The surface in question lies on a bacterial HIT domain-containing protein, where a short strand and its flanking loops run beside helices, mixing hydrophobic side chains with exposed charges. A nanobody covers this patch.

Target sequence: MQECIFCKIIKKESPANIVFEDNVCSVFSPLNPITRGHVLIIPKVHFRDIFDIDTDILTQTISRAQKIAQDIINKNKATGVNLLHASGKDAQQSVFHFHFHLVPRYPNDGLDLWLKNKL

Starting nanobody: DVQLQESGGGLVQAGGSLRLSCAASGSISDFESMGWWRQAPGKEREFVARISFNGYKRLADSVKGRFTISIDSAENTLALQMNRLKPEDTAVYYCFAYDFRDYWGQGTQVTVSS

Predicted structure:
Amino acid sequence: MQECIFCKIIKKESPANIVFEDNVCSVFSPLNPITRGHVLIIPKVHFRDIFDIDTDILTQTISRAQKIAQDIINKNKATGVNLLHASGKDAQQSVFHFHFHLVPRYPNDGLDLWLKNKL
Amino acid sequence: DVQLQESGGGLVQAGGSLRLSCAASGSISDFESMGWWRQAPGKEREFVARISFNGYKRLADSVKGRFTISIDSAENTLALQMNRLKPEDTAVYYCFAYDFRDYWGQGTQVTVSS
């Protein structure tokens, strides 16, 4: 089975701009960020999606996402964040290693990252 | 609009030390990360070291224990302390900064003689 690109980044076999790393998670900039400060937050142990990930690791991963969001908001003076996750091909998951997108938001940045159908 | 300028390169004997500096035209605290890459003749540019805005440091395995990356906030410079230099460390060293885009310096030559 081919090793995933996120595992290669964690093992230092592919380059990435790593913002933060500890024994549980790696946080790095995507190749094509959509806003200033857009990062990916991934557990170092490979889990495919929300159905596969260990609950303790999931809890630790989202805890790091909170910390990184606070750091990036303060550094970049962002006024909001979107924390996004997709599990499964039909949810448009493109890399099958569990991750969050943290997308900082700014006034009038022109992005529509929300659900299209209002109730 | 961001300019990076390296200094501190030169010729040194194996086992010696050099300290590289990188000055930025803007505040270096505004970058998400800064670092050093190097390119030896006939080889691809390779990662050496990185420091992020929150203090996280990453070094290439080939330089761990010998090189140290740091930021001098008072001087607004990034530094690379290179100890126990080997001939294999001979390369042009480039300062690198990231904030939504990549920014590169012009490079400084480091030559380690045996």

All structures here are computed, and every binding outcome is a prediction drawn from a modelled interface, not a measurement. Numbering runs sequentially along each chain, without an antibody scheme. Every mutation is in the binder and is made on the baseline, the best design so far.

Trial 1. With leucine in place of Phe53 and isoleucine in place of Tyr56, is the binder stronger or weaker than the baseline?

Result: Much weaker, by prediction. In CDR2, Phe53 rests against target Val19, Asp71, Ile72 and Lys75, while Tyr56 covers target Ile18 through Glu21 and hydrogen-bonds to Glu21. The variant has no reliable docking position. Smaller aliphatic groups may cover this surface poorly, though neither mutation is tested alone.

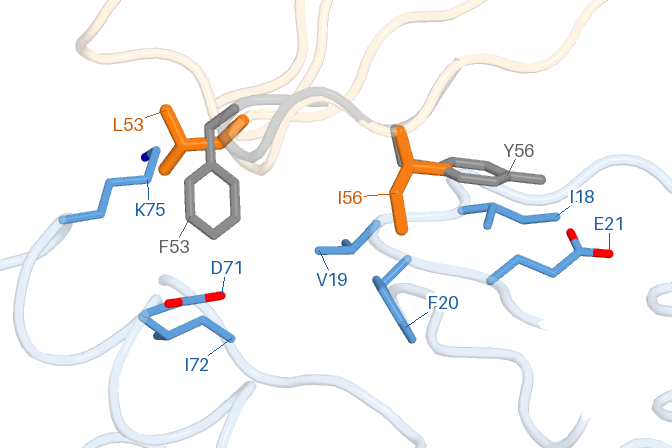
Leu53 and Ile56 near target Ile18 through Glu21, Asp71 and Lys75, with old side chains gray, new ones orange and target residues blue. The close-ups each come from a single predicted structure, whose polar contacts are dashed; the text follows the consensus of the predictions, so the two can differ.

Trial 2. What is the verdict on glutamate in place of Arg58?

Result: Predicted to be beneficial. Arg58 in CDR2 sits against target Lys12, positive beside positive. Glutamate forms a salt bridge there instead, which plausibly explains the gain in this pose. The backbone of binder Asp30 also gains a hydrogen bond to target Arg36. This variant becomes the baseline.

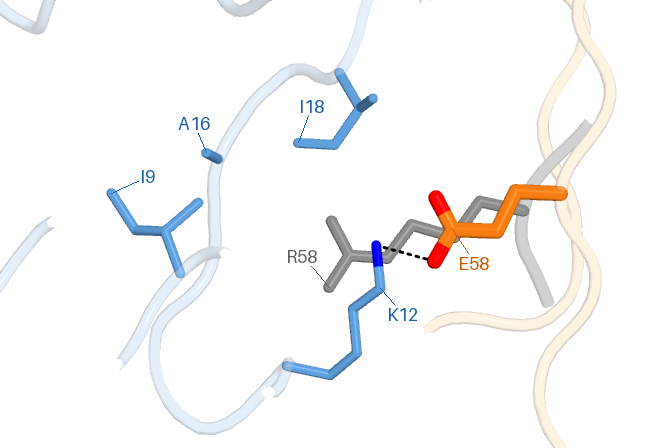
Glutamate in place of Arg58, near target Lys12 and Ile18.

Trial 3. Is it worth putting tryptophan in place of both Phe53 and Glu58?

Result: Probably not; binding is predicted to fall sharply. The model cannot settle on a complex. Tryptophan cannot keep the salt bridge to target Lys12 and may crowd the space Phe53 fills beside target Val19, so either mutation could be responsible.

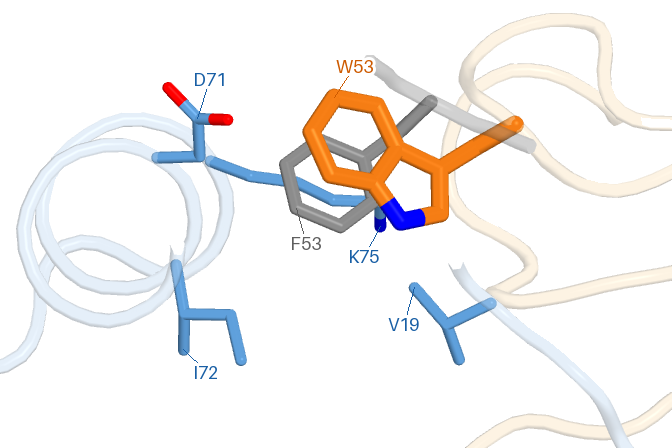
Tryptophan in place of Phe53, near target Val19, Asp71, Ile72 and Lys75.

Trial 4. How do threonine in place of Ser29, arginine in place of Tyr56 and histidine in place of Tyr98 affect binding?

Result: Very unfavourably, in the model. Binder Ser29 in CDR1 only grazes target Lys75, but Tyr56 lies along target Ile18 through Glu21, and Tyr98 in CDR3 leans on target Asn17 and Ser29. No dependable pose emerges, and the two tyrosines are the likelier suspects.

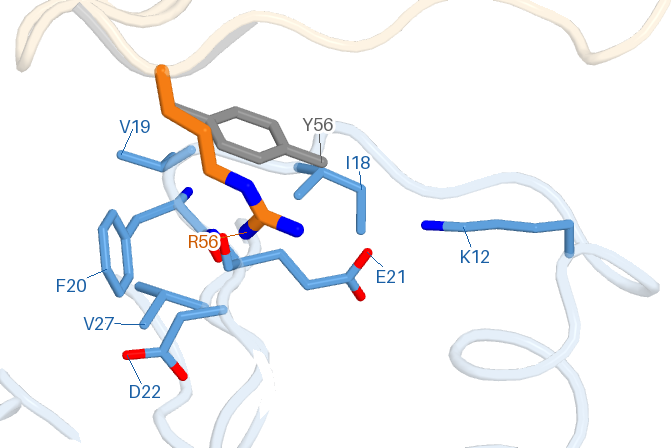
Arginine in place of Tyr56, near target Ile18 through Asp22.

Trial 5. Does arginine in place of Glu58, with leucine in place of Tyr98, make a stronger binder or a weaker one?

Result: A far weaker one is predicted. Arginine undoes the charge pairing with target Lys12, and leucine removes the ring lying on target Asn17 and Ser29. The starting design docks with Arg58, so the failure to dock here points toward Leu98.

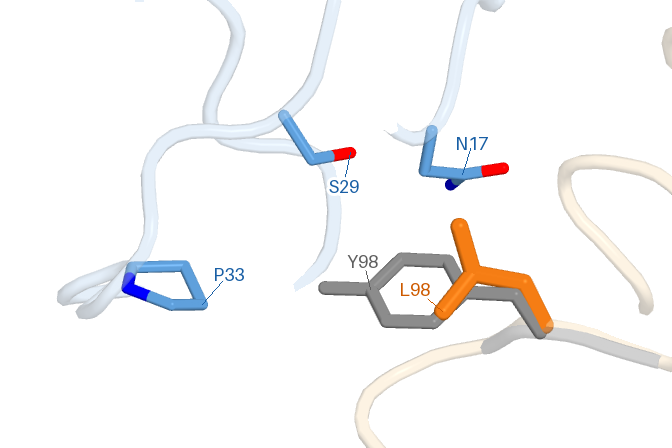
Leucine in place of Tyr98, near target Asn17, Ser29 and Pro33.

Trial 6. What is the verdict on lysine in place of Tyr98?

Result: Highly detrimental, by prediction. This mutation alone leaves the model unsure where the binder sits. A flexible, charged chain is probably a poor substitute for tyrosine's broad face against target Asn17 and Ser29.

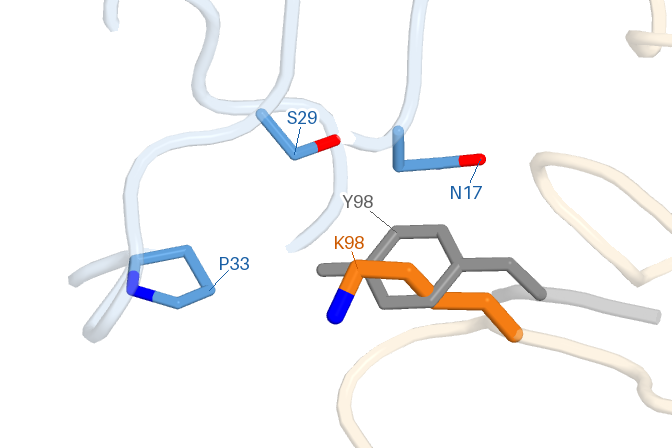
Lysine in place of Tyr98, near target Asn17, Ser29 and Pro33.

Trial 7. Are tyrosine in place of Glu32, aspartate in place of Arg50 and glutamine in place of Asp99 worth making?

Result: Probably not; a steep loss is predicted. In the baseline, Glu32 in CDR1 hydrogen-bonds to target Asn17 and Ser29, Arg50 in CDR2 to the backbone of target Ala16, and Asp99 in CDR3 forms a salt bridge with target Arg36. With all three altered, no convincing complex forms, and the blame cannot be divided.

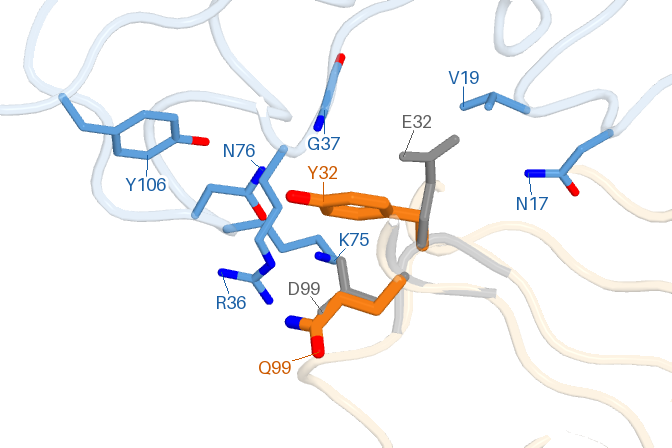
Tyr32 and Gln99 near target Asn17, Val19, Arg36 and Lys75.

Trial 8. What effect do lysine in place of Glu32, isoleucine in place of Glu58 and leucine in place of Tyr98 have?

Result: Predicted binding suffers greatly. The variant gives up the acid facing target Lys12 and the ring against target Asn17, and may bring a positive charge near target Lys75. Any of these could explain why it finds no clear position.

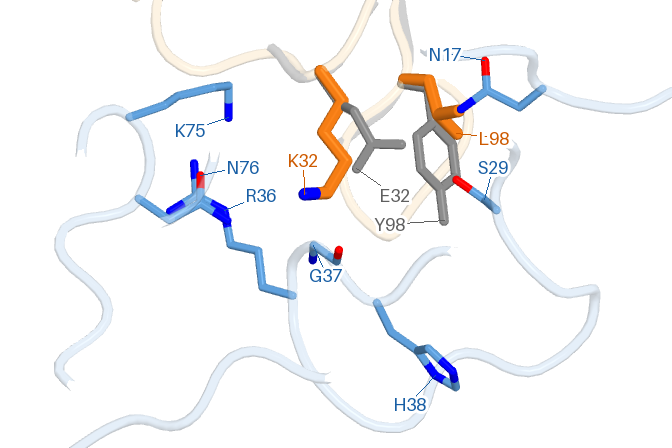
Lys32 and Leu98 near target Asn17, Ser29, Arg36 and Lys75.

Trial 9. With serine in place of Asp99, is the binder stronger or weaker?

Result: Much weaker, the model predicts. Asp99 lies against target Arg36 and pairs with its charge. Serine is short and neutral, and the loss of a credible pose suggests that this salt bridge anchors CDR3.

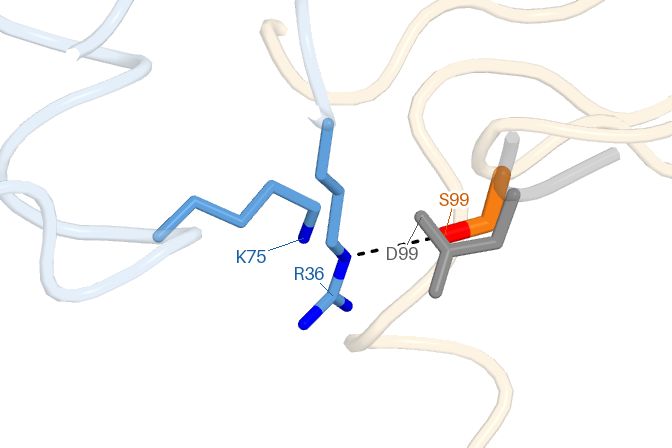
Serine in place of Asp99, near target Arg36 and Lys75.

Trial 10. What is the verdict on asparagine in place of Asp30 together with aspartate in place of Glu32?

Result: Beneficial, by prediction. Position 30 keeps its backbone hydrogen bond to target Lys75 but loses the one to Arg36. The shorter acid at 32 trades contacts with target Asn17, Val19 and Ser29 for a salt bridge to Lys75. That pairing may outweigh a new approach of binder Glu58 to the like-charged target Glu21, although neither mutation is isolated. Both enter the baseline.

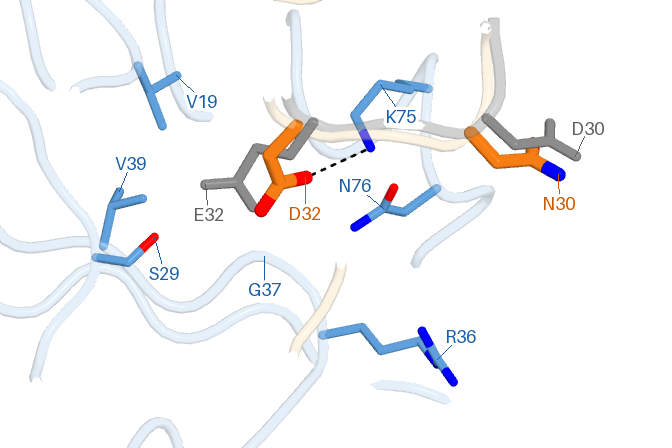
Asn30 and Asp32 near target Val19, Ser29, Arg36 and Lys75.

Trial 11. Is asparagine in place of Arg50 worth trying?

Result: Probably not; binding is expected to drop a long way. Arg50 reaches the backbone of target Ala16 and lies against Ile18. Asparagine may be too short to do the same in this arrangement, and the variant cannot be placed reliably.

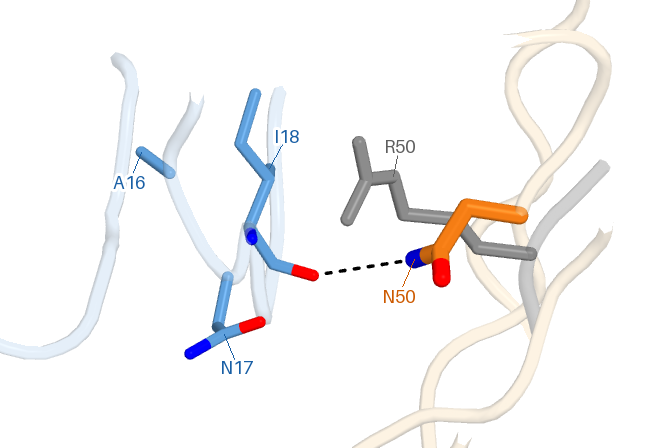
Asparagine in place of Arg50, near target Ala16, Asn17 and Ile18.

Trial 12. How do serine in place of Arg50, tyrosine in place of Phe53 and arginine in place of Glu58 affect binding?

Result: Favourably; predicted binding improves, and the pose shifts. Ser50 makes no steady contact. Tyr53 packs against target Val19, Phe20 and Asp71, hydrogen-bonds to Asp71 and pairs its backbone with that of Val19. Arg58 still lies against target Lys12, but now also touches Ile18, hydrogen-bonds to the Ile9 backbone and forms a salt bridge with Glu21.

Elsewhere, binder Ser33 and Ser52 gain contacts with target Ile18, and Asp32 with target Val19. Binder Tyr56 leaves target Ile18 and Phe20, and Ser52 loses its hydrogen bond to target Val19. The shift may explain why a short residue at 50 and arginine at 58 are now acceptable. No one mutation can take the credit, and all three join the baseline.

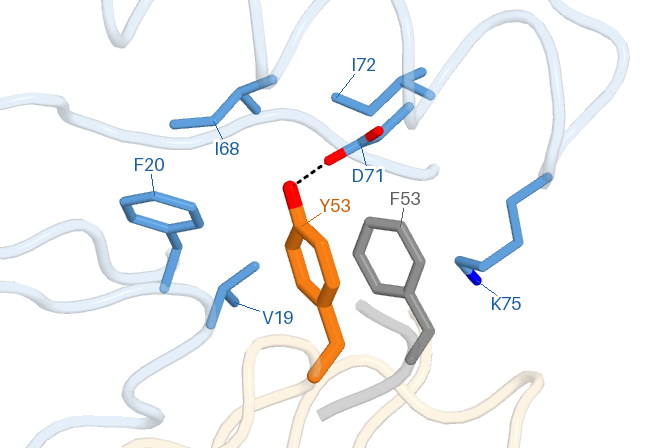
Tyrosine in place of Phe53, near target Val19, Phe20, Asp71 and Lys75.

Trial 13. Does alanine in place of Asp99 give a stronger binder or a weaker one?

Result: Far weaker, by prediction. Asp99 holds target Arg36 through a backbone hydrogen bond and a salt bridge. Alanine could supply only the first, and it docks no more convincingly than serine, again implicating the charge.

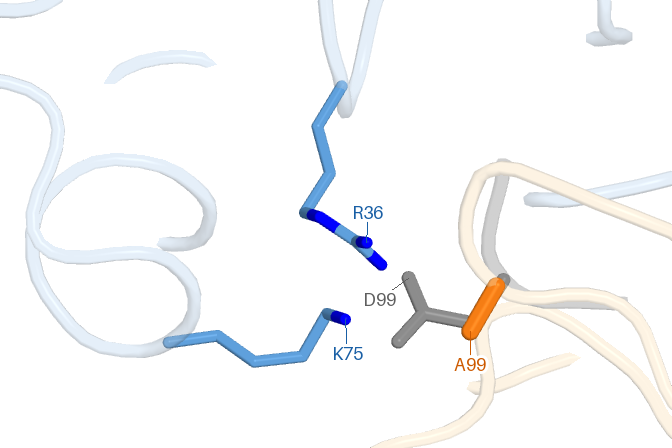
Alanine in place of Asp99, near target Arg36 and Lys75.

Trial 14. What is the verdict on serine in place of Asn30?

Result: Predicted to be about neutral. Both residues hydrogen-bond to target Lys75 through their backbone, which probably makes the side chain less important. The baseline keeps Asn30.

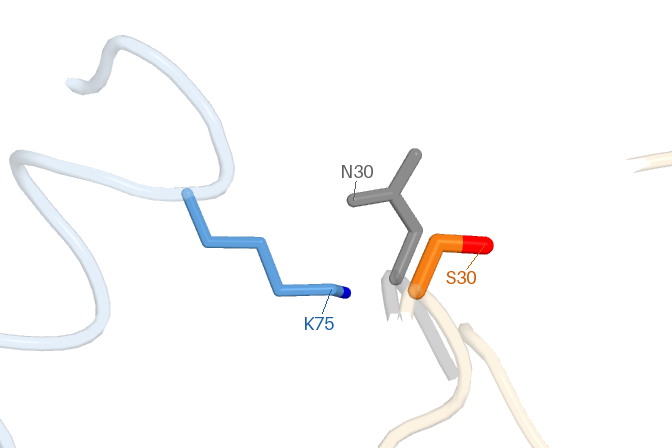
Serine in place of Asn30, near target Lys75.

Trial 15. Is it worth putting serine in place of Asp32, alanine in place of Arg58 and isoleucine in place of Phe100?

Result: Probably not; a large decline is predicted. These mutations remove the charges that pair with target Lys75 and Glu21, along with the CDR3 ring resting on target Pro33, Thr35 and Arg36. No trustworthy pose remains, and their separate costs are unknown.

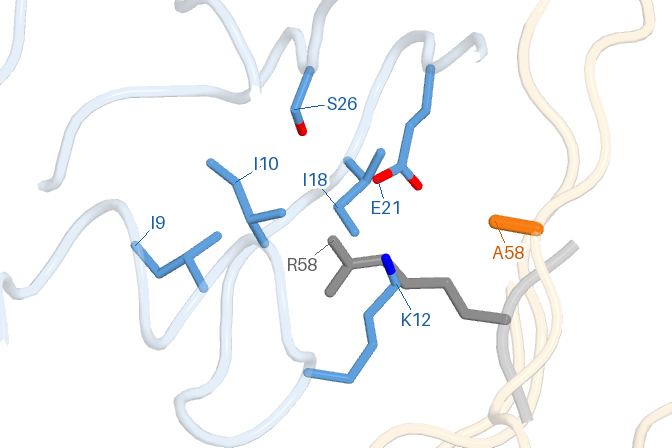
Alanine in place of Arg58, near target Ile9, Lys12, Ile18 and Glu21.

Trial 16. What effect does threonine in place of Ser52 have?

Result: An unfavourable one; modelled binding is weaker. Both CDR2 residues touch target Ile18, Val19 and Phe20, so the contacts do not explain the loss. The extra methyl group may fit awkwardly against the strand.

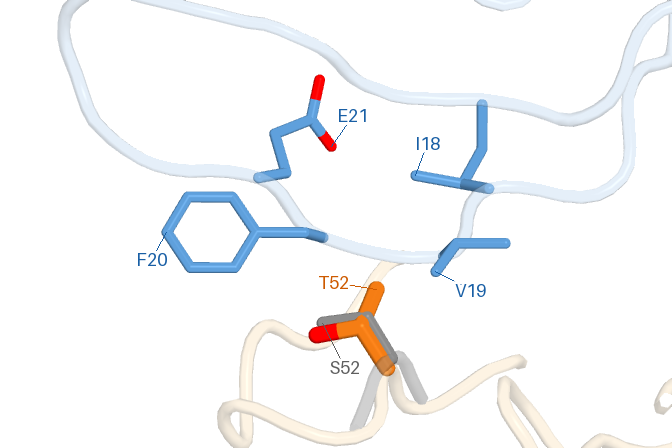
Threonine in place of Ser52, near target Ile18 through Glu21.

Trial 17. With lysine in place of Ser52 and phenylalanine in place of Tyr53, is the binder stronger or weaker?

Result: Much weaker, by prediction, with no settled pose. Phenylalanine lacks the hydroxyl to bond with target Asp71, but earlier baselines dock with it. A long, charged lysine against target Ile18, Val19 and Phe20 is the likelier problem, though it is not tested alone.

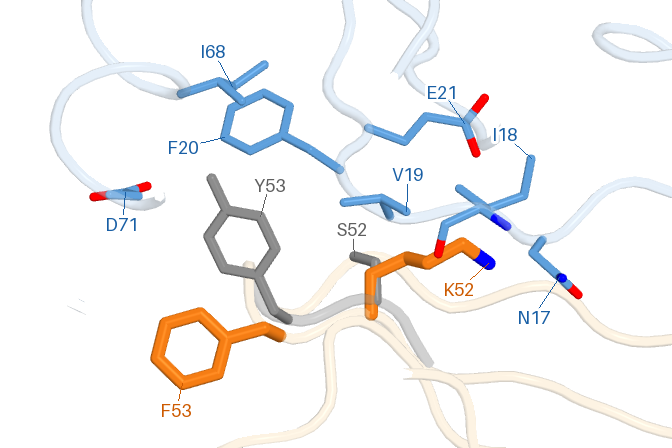
Lys52 and Phe53 near target Ile18, Val19, Phe20 and Asp71.

The best design overall comes from trial 12 and is predicted to bind far better than the start, with a confidently modelled interface. It carries Asn30, Asp32, Ser50 and Tyr53, while position 58 has returned to arginine.

Final nanobody: DVQLQESGGGLVQAGGSLRLSCAASGSISNFDSMGWWRQAPGKEREFVASISYNGYKRLADSVKGRFTISIDSAENTLALQMNRLKPEDTAVYYCFAYDFRDYWGQGTQVTVSS

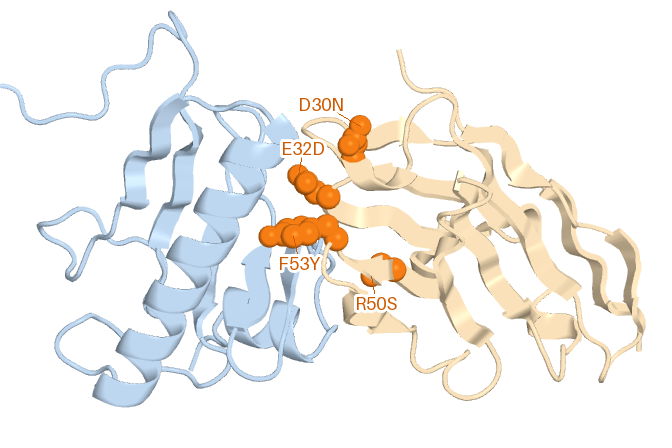
The whole final complex, target pale blue and binder pale orange, with side chains that differ from the start as orange spheres.

The predictions favour an acid at binder position 99 facing target Arg36, and tyrosine at 98 against target Asn17 and Ser29. Single mutations away from either are very costly. Along the target strand, they favour a small serine at 52 and a ring at 53, with tyrosine able to bond to target Asp71. Aspartate at 32 pairs with target Lys75, while position 30 works through its backbone and accepts asparagine or serine. Tyr56 and Phe100 are sensible to keep, though they are only changed alongside other residues.

Positions 50 and 58 appear to depend on the pose. The earlier arrangement favours Arg50 and a glutamate at 58 facing target Lys12, while the shifted one accommodates Ser50 and an arginine at 58 reaching target Glu21. The predictions argue against neutralising Asp99, replacing Tyr98, enlarging Ser52 or changing position 50 without regard to its neighbours.